# Designing a nanobody against a Sphingopyxis McjB domain protein

The target is the microcin J25-processing protein McjB C-terminal domain-containing protein from Sphingopyxis.

Target sequence: MFIPLRPGLYHRQLGADHIFFDLPADRYFLLPPKYVRTWERYLTDKASHSDLSRLRDWNLIARGNVEGRSTDLPPRTPTSSLFDTSFAGVSFASAAWTIWVQRRARGDLRRRGIYRIVQQLERDGLASLSCDDGVASDVTVAFRAGRRYVSAADQCLVRGIAMKRMLARRGCSALLVFGVTMPFSAHCWVQAGESVLTDPLDVICRYQPIFSV

Starting nanobody, numbered sequentially along the chain: EVQLLESGGGLVQPGGSLRLSCAASGFTFSDAAMSWVRQAPGKGPEWVSGILDEGDYIYYARSVKGRFTISRDNSKNTLYLQMNSLRAEDTAVYYCARTEDDIIILSGSSGFDYRGQGTLVTVSS

The two are predicted to dock like this:
Amino acid sequence: MFIPLRPGLYHRQLGADHIFFDLPADRYFLLPPKYVRTWERYLTDKASHSDLSRLRDWNLIARGNVEGRSTDLPPRTPTSSLFDTSFAGVSFASAAWTIWVQRRARGDLRRRGIYRIVQQLERDGLASLSCDDGVASDVTVAFRAGRRYVSAADQCLVRGIAMKRMLARRGCSALLVFGVTMPFSAHCWVQAGESVLTDPLDVICRYQPIFSV
Amino acid sequence: EVQLLESGGGLVQPGGSLRLSCAASGFTFSDAAMSWVRQAPGKGPEWVSGILDEGDYIYYARSVKGRFTISRDNSKNTLYLQMNSLRAEDTAVYYCARTEDDIIILSGSSGFDYRGQGTLVTVSS
């Protein structure tokens, strides 16, 4: 029987390092070397009964039979960025709307935390699997124009939440992708299909996805 | 009672260096994983570097790798951060912290045990 990770825990291996994203705790962490052998036996389906007992005691794997998140499709590897190539003019009203949406997302994030926001995004994101290029371009340009008026604190996450919500209201399906690298850095971005909307492509190519919603 | 006392901050020019110290007491320092965490004005905490109990495993945030060096002296119950090639974006209050549950926390605010006031580093011309 396959036992998935506990709900809200995501994993990515980068070389010899195992990075976890703990969404309920809103943190990233590494396993210390003393846990790595047991963890790697689990990853290769070689975990013993005692290995699985240790992994449960460490709160890394689910208790019992849980339908896993392993059925989620990974994000497609991005090949372009609308942030790099969009030159359309932007209206003051569009830029003002992005500022308001970001301020609202910041308030939501402070009140509820990332885990509840992600749960809400999962519910609201089931209506469509496609994104019109014109809508994606318009939203990208508006967010670039409004960027200077939004606080720098948690800027990529607040911007990502706000953009995904705005795109969803226009019938455009996009992913909020969380990525990591070693030496450690974490970033999040919005992606529609193979196109990045929030960042230059060369910035995103440095990161490996660990979670998307 | 657990105490962590940061010192060594100050005003320095871009490209300069500082060495931070953290004196620890009230717990067995040699058994604890330790981290440096910084908080710039108006921003949330940012993990900078971590070091395991024996000093044999050391980790850095990408933003400081190659410029900062974490170390510890278990005989003196002291944690250090050597900061070289300082930049304006390194301006922050620096805290030393003990980590919970013997894991290496890389981001977020949970699981760090902060006890000190921190030490202010200002990088400005």

Every structure and every verdict on binding here comes from prediction, not measurement.

## CDR3 along the target's strand

Trial 1 puts valine in place of the binder's Ala33, in CDR1, and glutamate in place of Asp102, in CDR3. Ala33 has no lasting contact with the target, while Asp102 forms a salt bridge with target Lys34. The modelled interaction gets stronger, and this design becomes the current lead. Glu102 lies against target Tyr35 and hydrogen-bonds to it, and binder Ile104 now meets target Pro32. Val33 stays out of the interface, so glutamate's longer reach may be what helps, although neither mutation is tested alone.

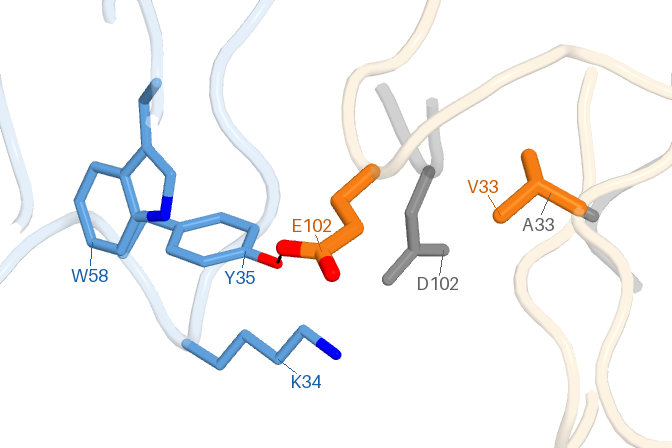
Glutamate in place of Asp102 and valine in place of Ala33, with old side chains gray, new ones orange, and target Lys34, Tyr35 and Trp58 blue. Each close-up shows one of several predicted models, with close polar atoms joined by dashes; the text follows the consensus of the predictions, so the two can differ.

Trial 2 makes two CDR3 mutations, asparagine in place of Thr99 and leucine in place of Ile104. Thr99 makes no regular target contact, whereas Ile104 touches target Leu30 and Pro32 and shares a backbone hydrogen bond with Leu30. The design is predicted to bind more tightly, and both mutations are carried forward. Leu104 retains only the backbone bond, but binder Ile103 now reaches target Pro32, and binder Leu106 reaches target Ile19. Removing β-branched side chains may let the loop settle better, and either mutation could be responsible.

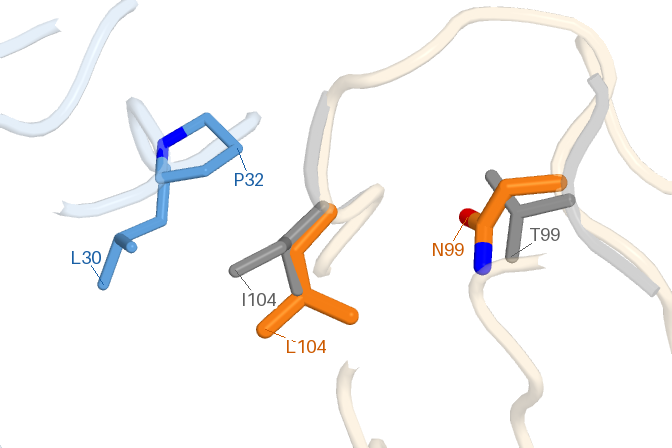
Leucine in place of Ile104 and asparagine in place of Thr99, with target Leu30 and Pro32.

Trial 3 tests isoleucine in place of Leu106 and aspartate in place of Gly111, also in CDR3. Leu106 sits among target Ile19, Tyr28, Phe29, Leu30 and Phe184, its backbone bonded to that of Tyr28, while Gly111 only grazes target Arg27. The pair is predicted to diminish binding and is dropped. Ile106 loses Ile19, though Asp111 now rests against Arg27 and binder Leu104 against target Leu30. Isoleucine's shape may suit this hydrophobic patch less well, or the loop may need glycine's flexibility.

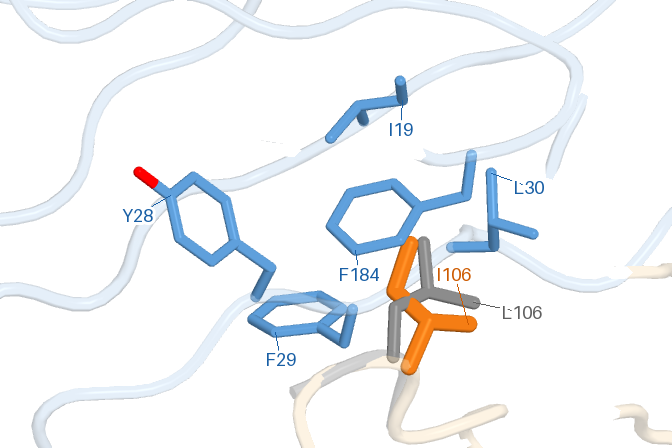
Isoleucine in place of Leu106, among target Ile19, Tyr28, Phe29, Leu30 and Phe184.

## CDR2 and the target's proline pair

Trial 4 introduces phenylalanine in place of Leu52, a CDR2 residue that just brushes target Pro32 and Pro33. This mutation is predicted to boost binding and joins the current lead. Phe52 lies against target Leu31 and both prolines, while binder Tyr59 gains a hydrogen bond to target Asp17 and contact with Met182. Binder Glu102 and Ile103 ease away from target Tyr35 and Pro32, respectively. Aromatic rings stack well on proline, so the new ring probably fills space that leucine leaves open.

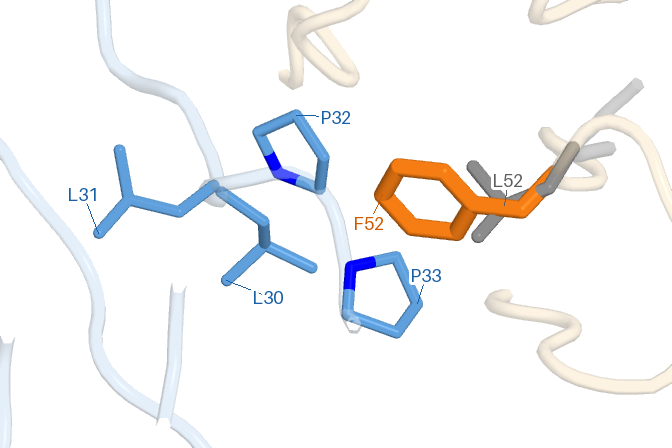
Phenylalanine in place of Leu52, beside target Leu30, Leu31, Pro32 and Pro33.

Trial 5 combines tyrosine in place of Phe52 with tryptophan in place of Ser107. Phe52 covers target Leu31 through Pro33, and Ser107, in CDR3, touches target Tyr28 and hydrogen-bonds to its backbone. The modelled interaction gets weaker, so the current lead stands. Trp107 stays bonded to Tyr28 and reaches target Phe184, but Tyr52 loses Leu31, and binder Tyr59 loses its bond to target Asp17. The added hydroxyl may fit poorly on this nonpolar surface, though tryptophan's bulk could also be at fault.

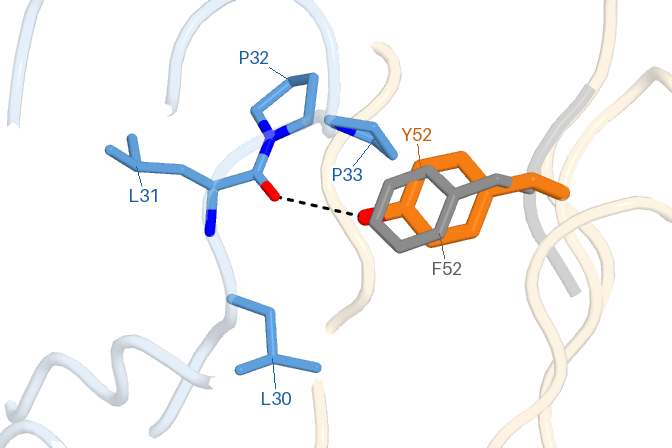
Tyrosine in place of Phe52, beside target Leu30, Leu31, Pro32 and Pro33.

## CDR3 around target Leu30

Trial 6 has methionine in place of Leu106, which in the current lead contacts target Tyr28, Phe29, Leu30 and Phe184. Predicted binding is essentially unchanged, and leucine stays. Met106 preserves the backbone bond to Tyr28 and trades side-chain contact with that residue for contact with target Ile19. The patch appears to accept a flexible nonpolar side chain of about leucine's size.

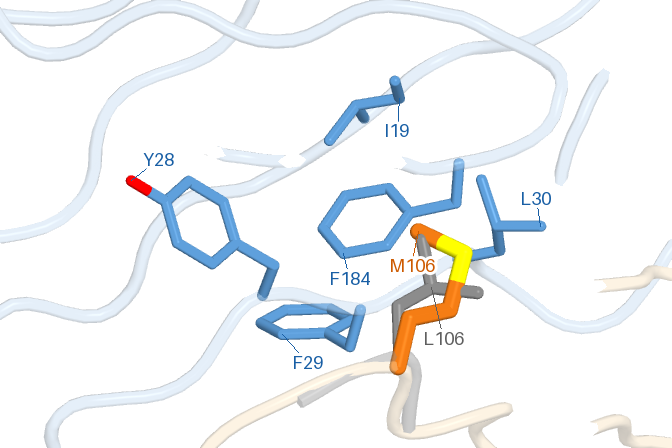
Methionine in place of Leu106, among target Ile19, Tyr28, Phe29, Leu30 and Phe184.

Trial 7 puts methionine in place of both Glu102 and Leu104. In the current lead, Glu102 forms a salt bridge with target Lys34, and Leu104 engages target Leu30 through both backbone and side chain. The modelled interaction holds about level, and neither mutation is kept. Met104 reproduces leucine's contacts, while Met102 gives up the salt bridge and only skims target Pro32. The charge pair may therefore contribute little, as is common for salt bridges exposed to water.

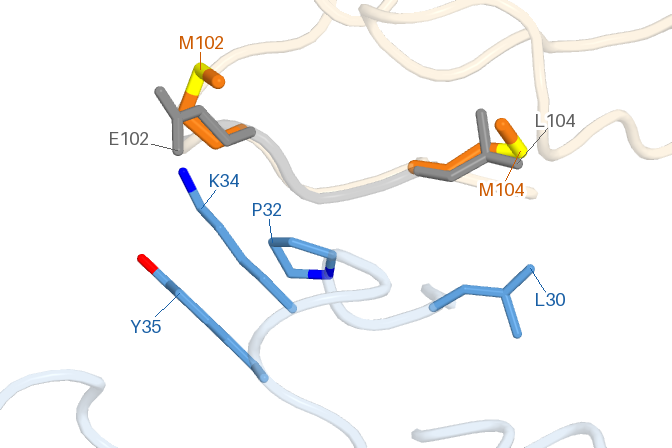
Methionine in place of Leu104 and Glu102, with target Leu30, Pro32, Lys34 and Tyr35.

Trial 8 tests histidine in place of Leu104, the binder residue lying against target Leu30. The design is predicted to bind much more weakly and is set aside. His104 still makes the backbone hydrogen bond, but its side chain no longer rests on Leu30. Since this is the only mutation, the side chain at 104 clearly matters, and a polar ring is probably a poor substitute for an aliphatic group here.

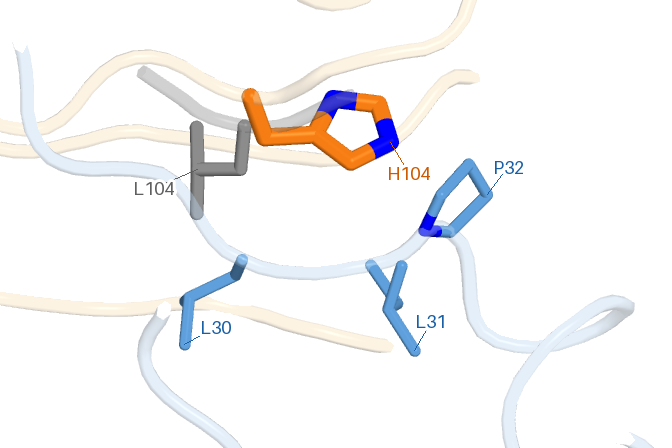
Histidine in place of Leu104, near target Leu30, Leu31 and Pro32.

## The proline pair and the Arg27 edge

Trial 9 pairs methionine in place of Phe52 with aspartate in place of Gly111. Phe52 spans target Leu31 and the prolines, and Gly111 hardly reaches target Arg27. Predicted binding weakens, and both mutations are discarded. Met52 touches only Pro32, while Asp111 leans on Arg27. Binder Tyr59 loses target Asp17 and Met182, and binder Ser110 loses its hydrogen bond to the backbone of target Ala25. Methionine probably cannot match the ring's flat face, but Asp111 has now appeared in two weaker predictions and may share the blame.

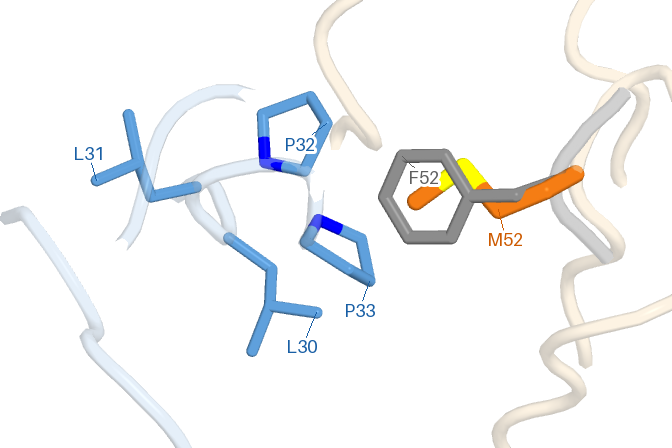
Methionine in place of Phe52, beside target Leu30, Leu31, Pro32 and Pro33.

Trial 10 places isoleucine in place of Phe52, the ring over the target's prolines, and tyrosine in place of Gly111, near target Arg27. The modelled interaction again gets weaker, leaving the current lead as it is. Ile52 contacts only Pro32, which binder Ile103 also reaches. Tyr111 touches target Ala25 and Arg27 and bonds to the Ala25 backbone, but binder Ser110 and Tyr59 lose their hydrogen bonds to the target. The new contacts apparently do not repay these losses and the reduced coverage at 52.

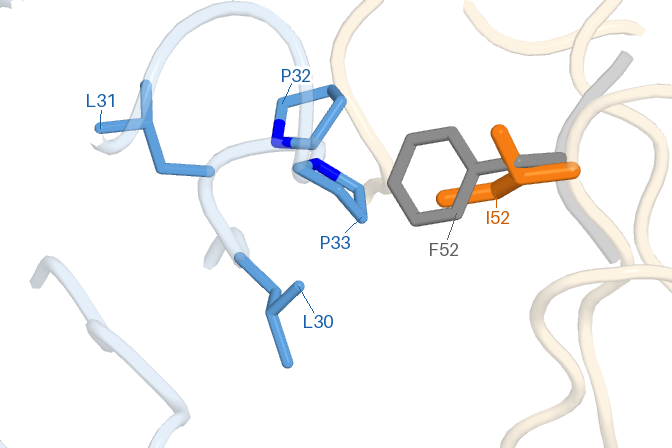
Isoleucine in place of Phe52, beside target Leu30, Leu31, Pro32 and Pro33.

## The hydrophobic stretch of CDR3

Trial 11 brings phenylalanine in place of Ile103 and isoleucine in place of Leu104, which rest on target Phe29 and Leu30, respectively. Together they are predicted to diminish binding, and neither is retained. Ile104 holds leucine's contacts, and Phe103 spreads from Phe29 onto target Leu31, Pro32 and Tyr35. Meanwhile, binder Phe52 loses Leu31, and binder Tyr59 loses its bond to target Asp17. The two rings may compete for one surface, or restoring a β-branch at 104 may undo the gain of trial 2.

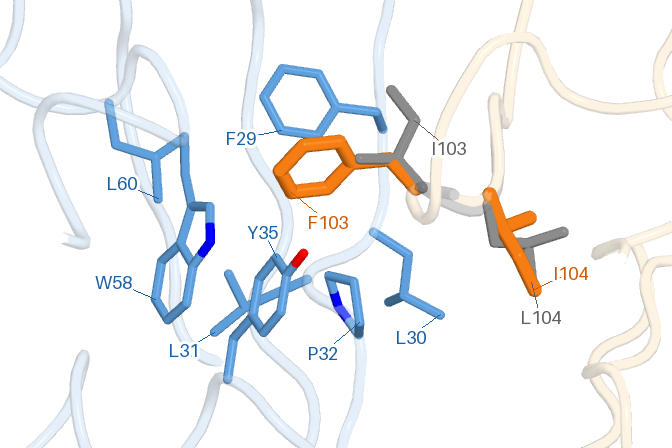
Phenylalanine in place of Ile103 and isoleucine in place of Leu104, with target residues including Phe29, Leu30, Leu31, Pro32 and Tyr35.

Trial 12 sets tyrosine in place of Phe52, which covers target Leu31 through Pro33, and phenylalanine in place of Leu106, which contacts target Tyr28 through Leu30 and Phe184. The modelled interaction gets far weaker, and the pair is rejected. Tyr52 keeps only Pro33, while Phe106 adds target Ile19 and Met182. Binder Ser107 now meets target Arg27, and binder Ser110 loses its bond to target Ala25. The larger side chain at 106 may displace the loop despite touching more of the target, compounding a poorer fit at 52.

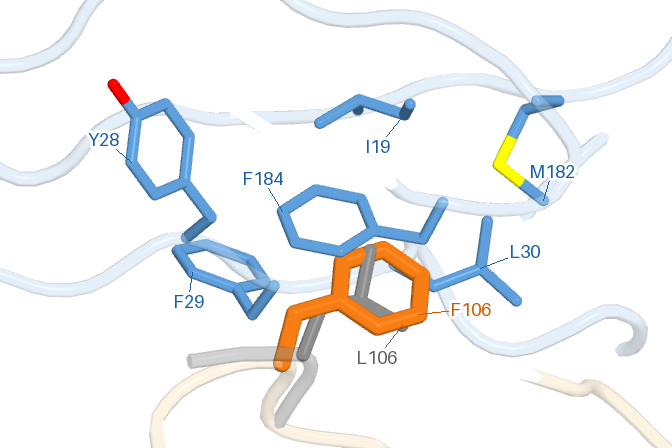
Phenylalanine in place of Leu106, among target Ile19, Tyr28, Phe29, Leu30, Met182 and Phe184.

Trial 13 uses tryptophan in place of Leu104 and isoleucine in place of Leu106. Both leucines touch target Leu30 and form backbone bonds with the target. Predicted binding falls sharply, so both leucines remain. The new residues keep the same partners, and the only lost contact is between binder Phe52 and target Leu31, which hardly explains so large a change. Strain from fitting a bulky ring at 104 is plausible, and Ile106 may add to it.

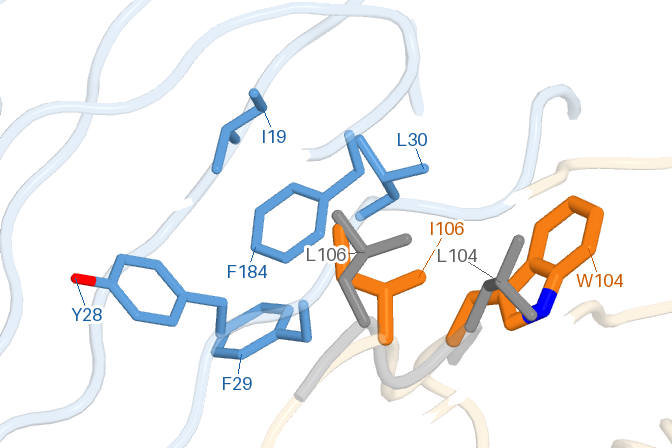
Isoleucine in place of Leu106 and tryptophan in place of Leu104, with target Ile19, Tyr28, Phe29, Leu30 and Phe184.

## The polar flanks of CDR3

Trial 14 puts aspartate in place of Glu54, a CDR2 residue without lasting target contact, and histidine in place of Ser110, which bonds to the backbone of target Ala25. The design is predicted to bind about as tightly as the current lead and is not adopted. Asp54 also stays clear of the target, and His110 loses the bond, only brushing target Ala25, Asp26 and Arg27. That hydrogen bond seems dispensable, making its loss an unlikely main cause of the earlier setbacks.

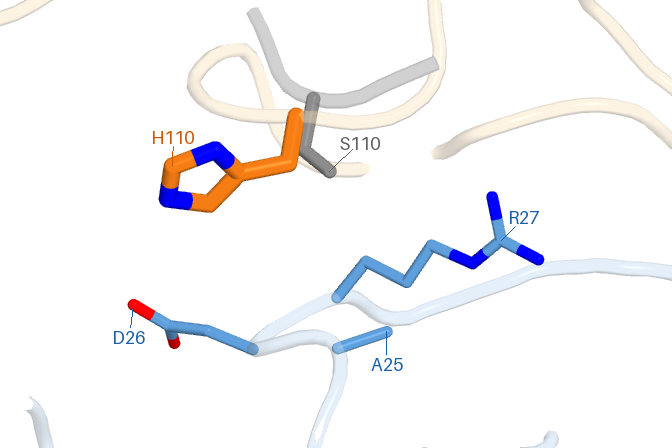
Histidine in place of Ser110, near target Ala25, Asp26 and Arg27.

Trial 15 joins aspartate in place of Glu102, the partner of target Lys34, with phenylalanine in place of Ile103, which touches target Phe29. The modelled interaction is much the same, and the current lead is kept. Asp102 exchanges the salt bridge for a hydrogen bond to target Tyr35, and Phe103 again extends over target Leu31, Pro32 and Tyr35. Broader contact brings no net gain. Because Phe103 is tolerated here, Ile104 becomes the likelier cause of the decline in trial 11.

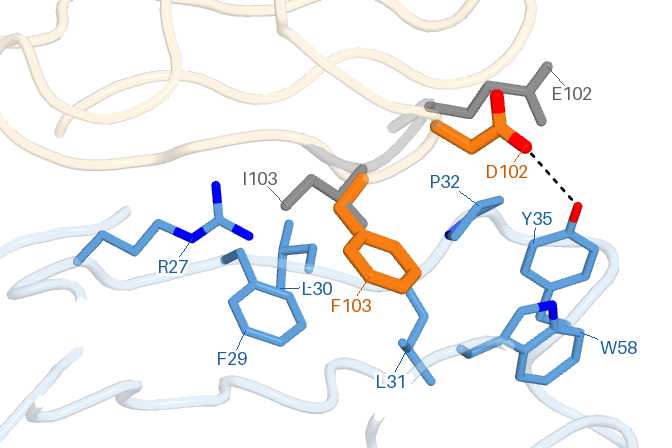
Phenylalanine in place of Ile103 and aspartate in place of Glu102, with target residues including Phe29, Leu31, Pro32 and Tyr35.

Trial 16 tests aspartate in place of Glu102 and glycine in place of Ser110, the polar partners of target Lys34 and Ala25. Predicted binding scarcely moves, and neither mutation is carried forward. Asp102 merely grazes target Pro32, and Gly110 has no consistent contact. Both polar links vanish without evident cost, suggesting that the hydrophobic centre does most of the work.

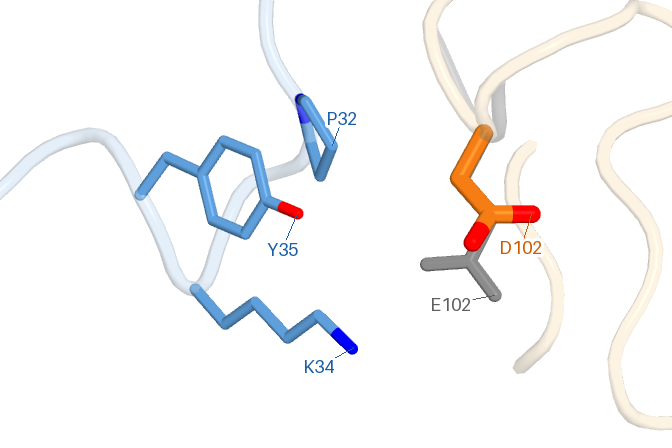
Aspartate in place of Glu102, near target Pro32, Lys34 and Tyr35.

## The whole interface

The best design is the one from trial 4, carrying Val33, Phe52, Asn99, Glu102 and Leu104. It is predicted to bind far more tightly than the starting nanobody, and its interface is modelled with confidence.

Final sequence: EVQLLESGGGLVQPGGSLRLSCAASGFTFSDAVMSWVRQAPGKGPEWVSGIFDEGDYIYYARSVKGRFTISRDNSKNTLYLQMNSLRAEDTAVYYCARNEDEILILSGSSGFDYRGQGTLVTVSS

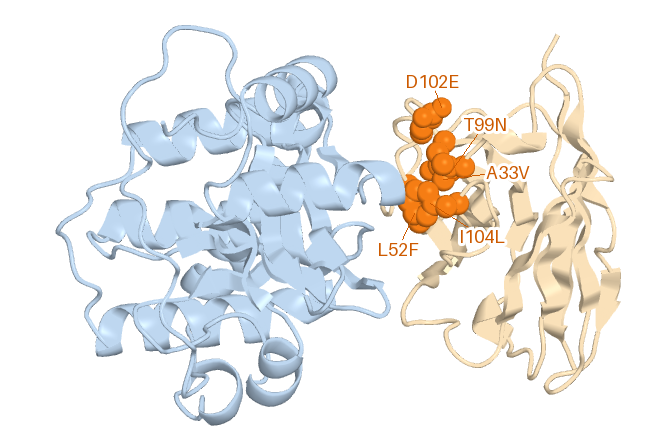
The final complex, with the target pale blue, the binder pale orange, and side chains that differ from the start as orange spheres.

The predictions favor a CDR3 that runs alongside target Tyr28 through Leu30, with backbone hydrogen bonds from binder positions 104 and 106. Both positions suit a medium-sized nonpolar side chain, either leucine or methionine. At binder position 52 they favor phenylalanine against target Leu31, Pro32 and Pro33, the only gain traced to a single mutation. Binder Trp47, Tyr59, Tyr60, Arg62 and Lys65 meet the target from Met182 to Ser185, but no trial tests alternatives to them.

Binder positions 102 and 110 appear tolerant, and 103 accepts isoleucine or phenylalanine. The clearest thing to avoid is histidine at 104. With less certainty, because the mutations come in pairs, the predictions also disfavor bulky rings or β-branching at 104 and 106, tyrosine or aliphatic residues at 52, tryptophan at 107, and aspartate or tyrosine in place of Gly111.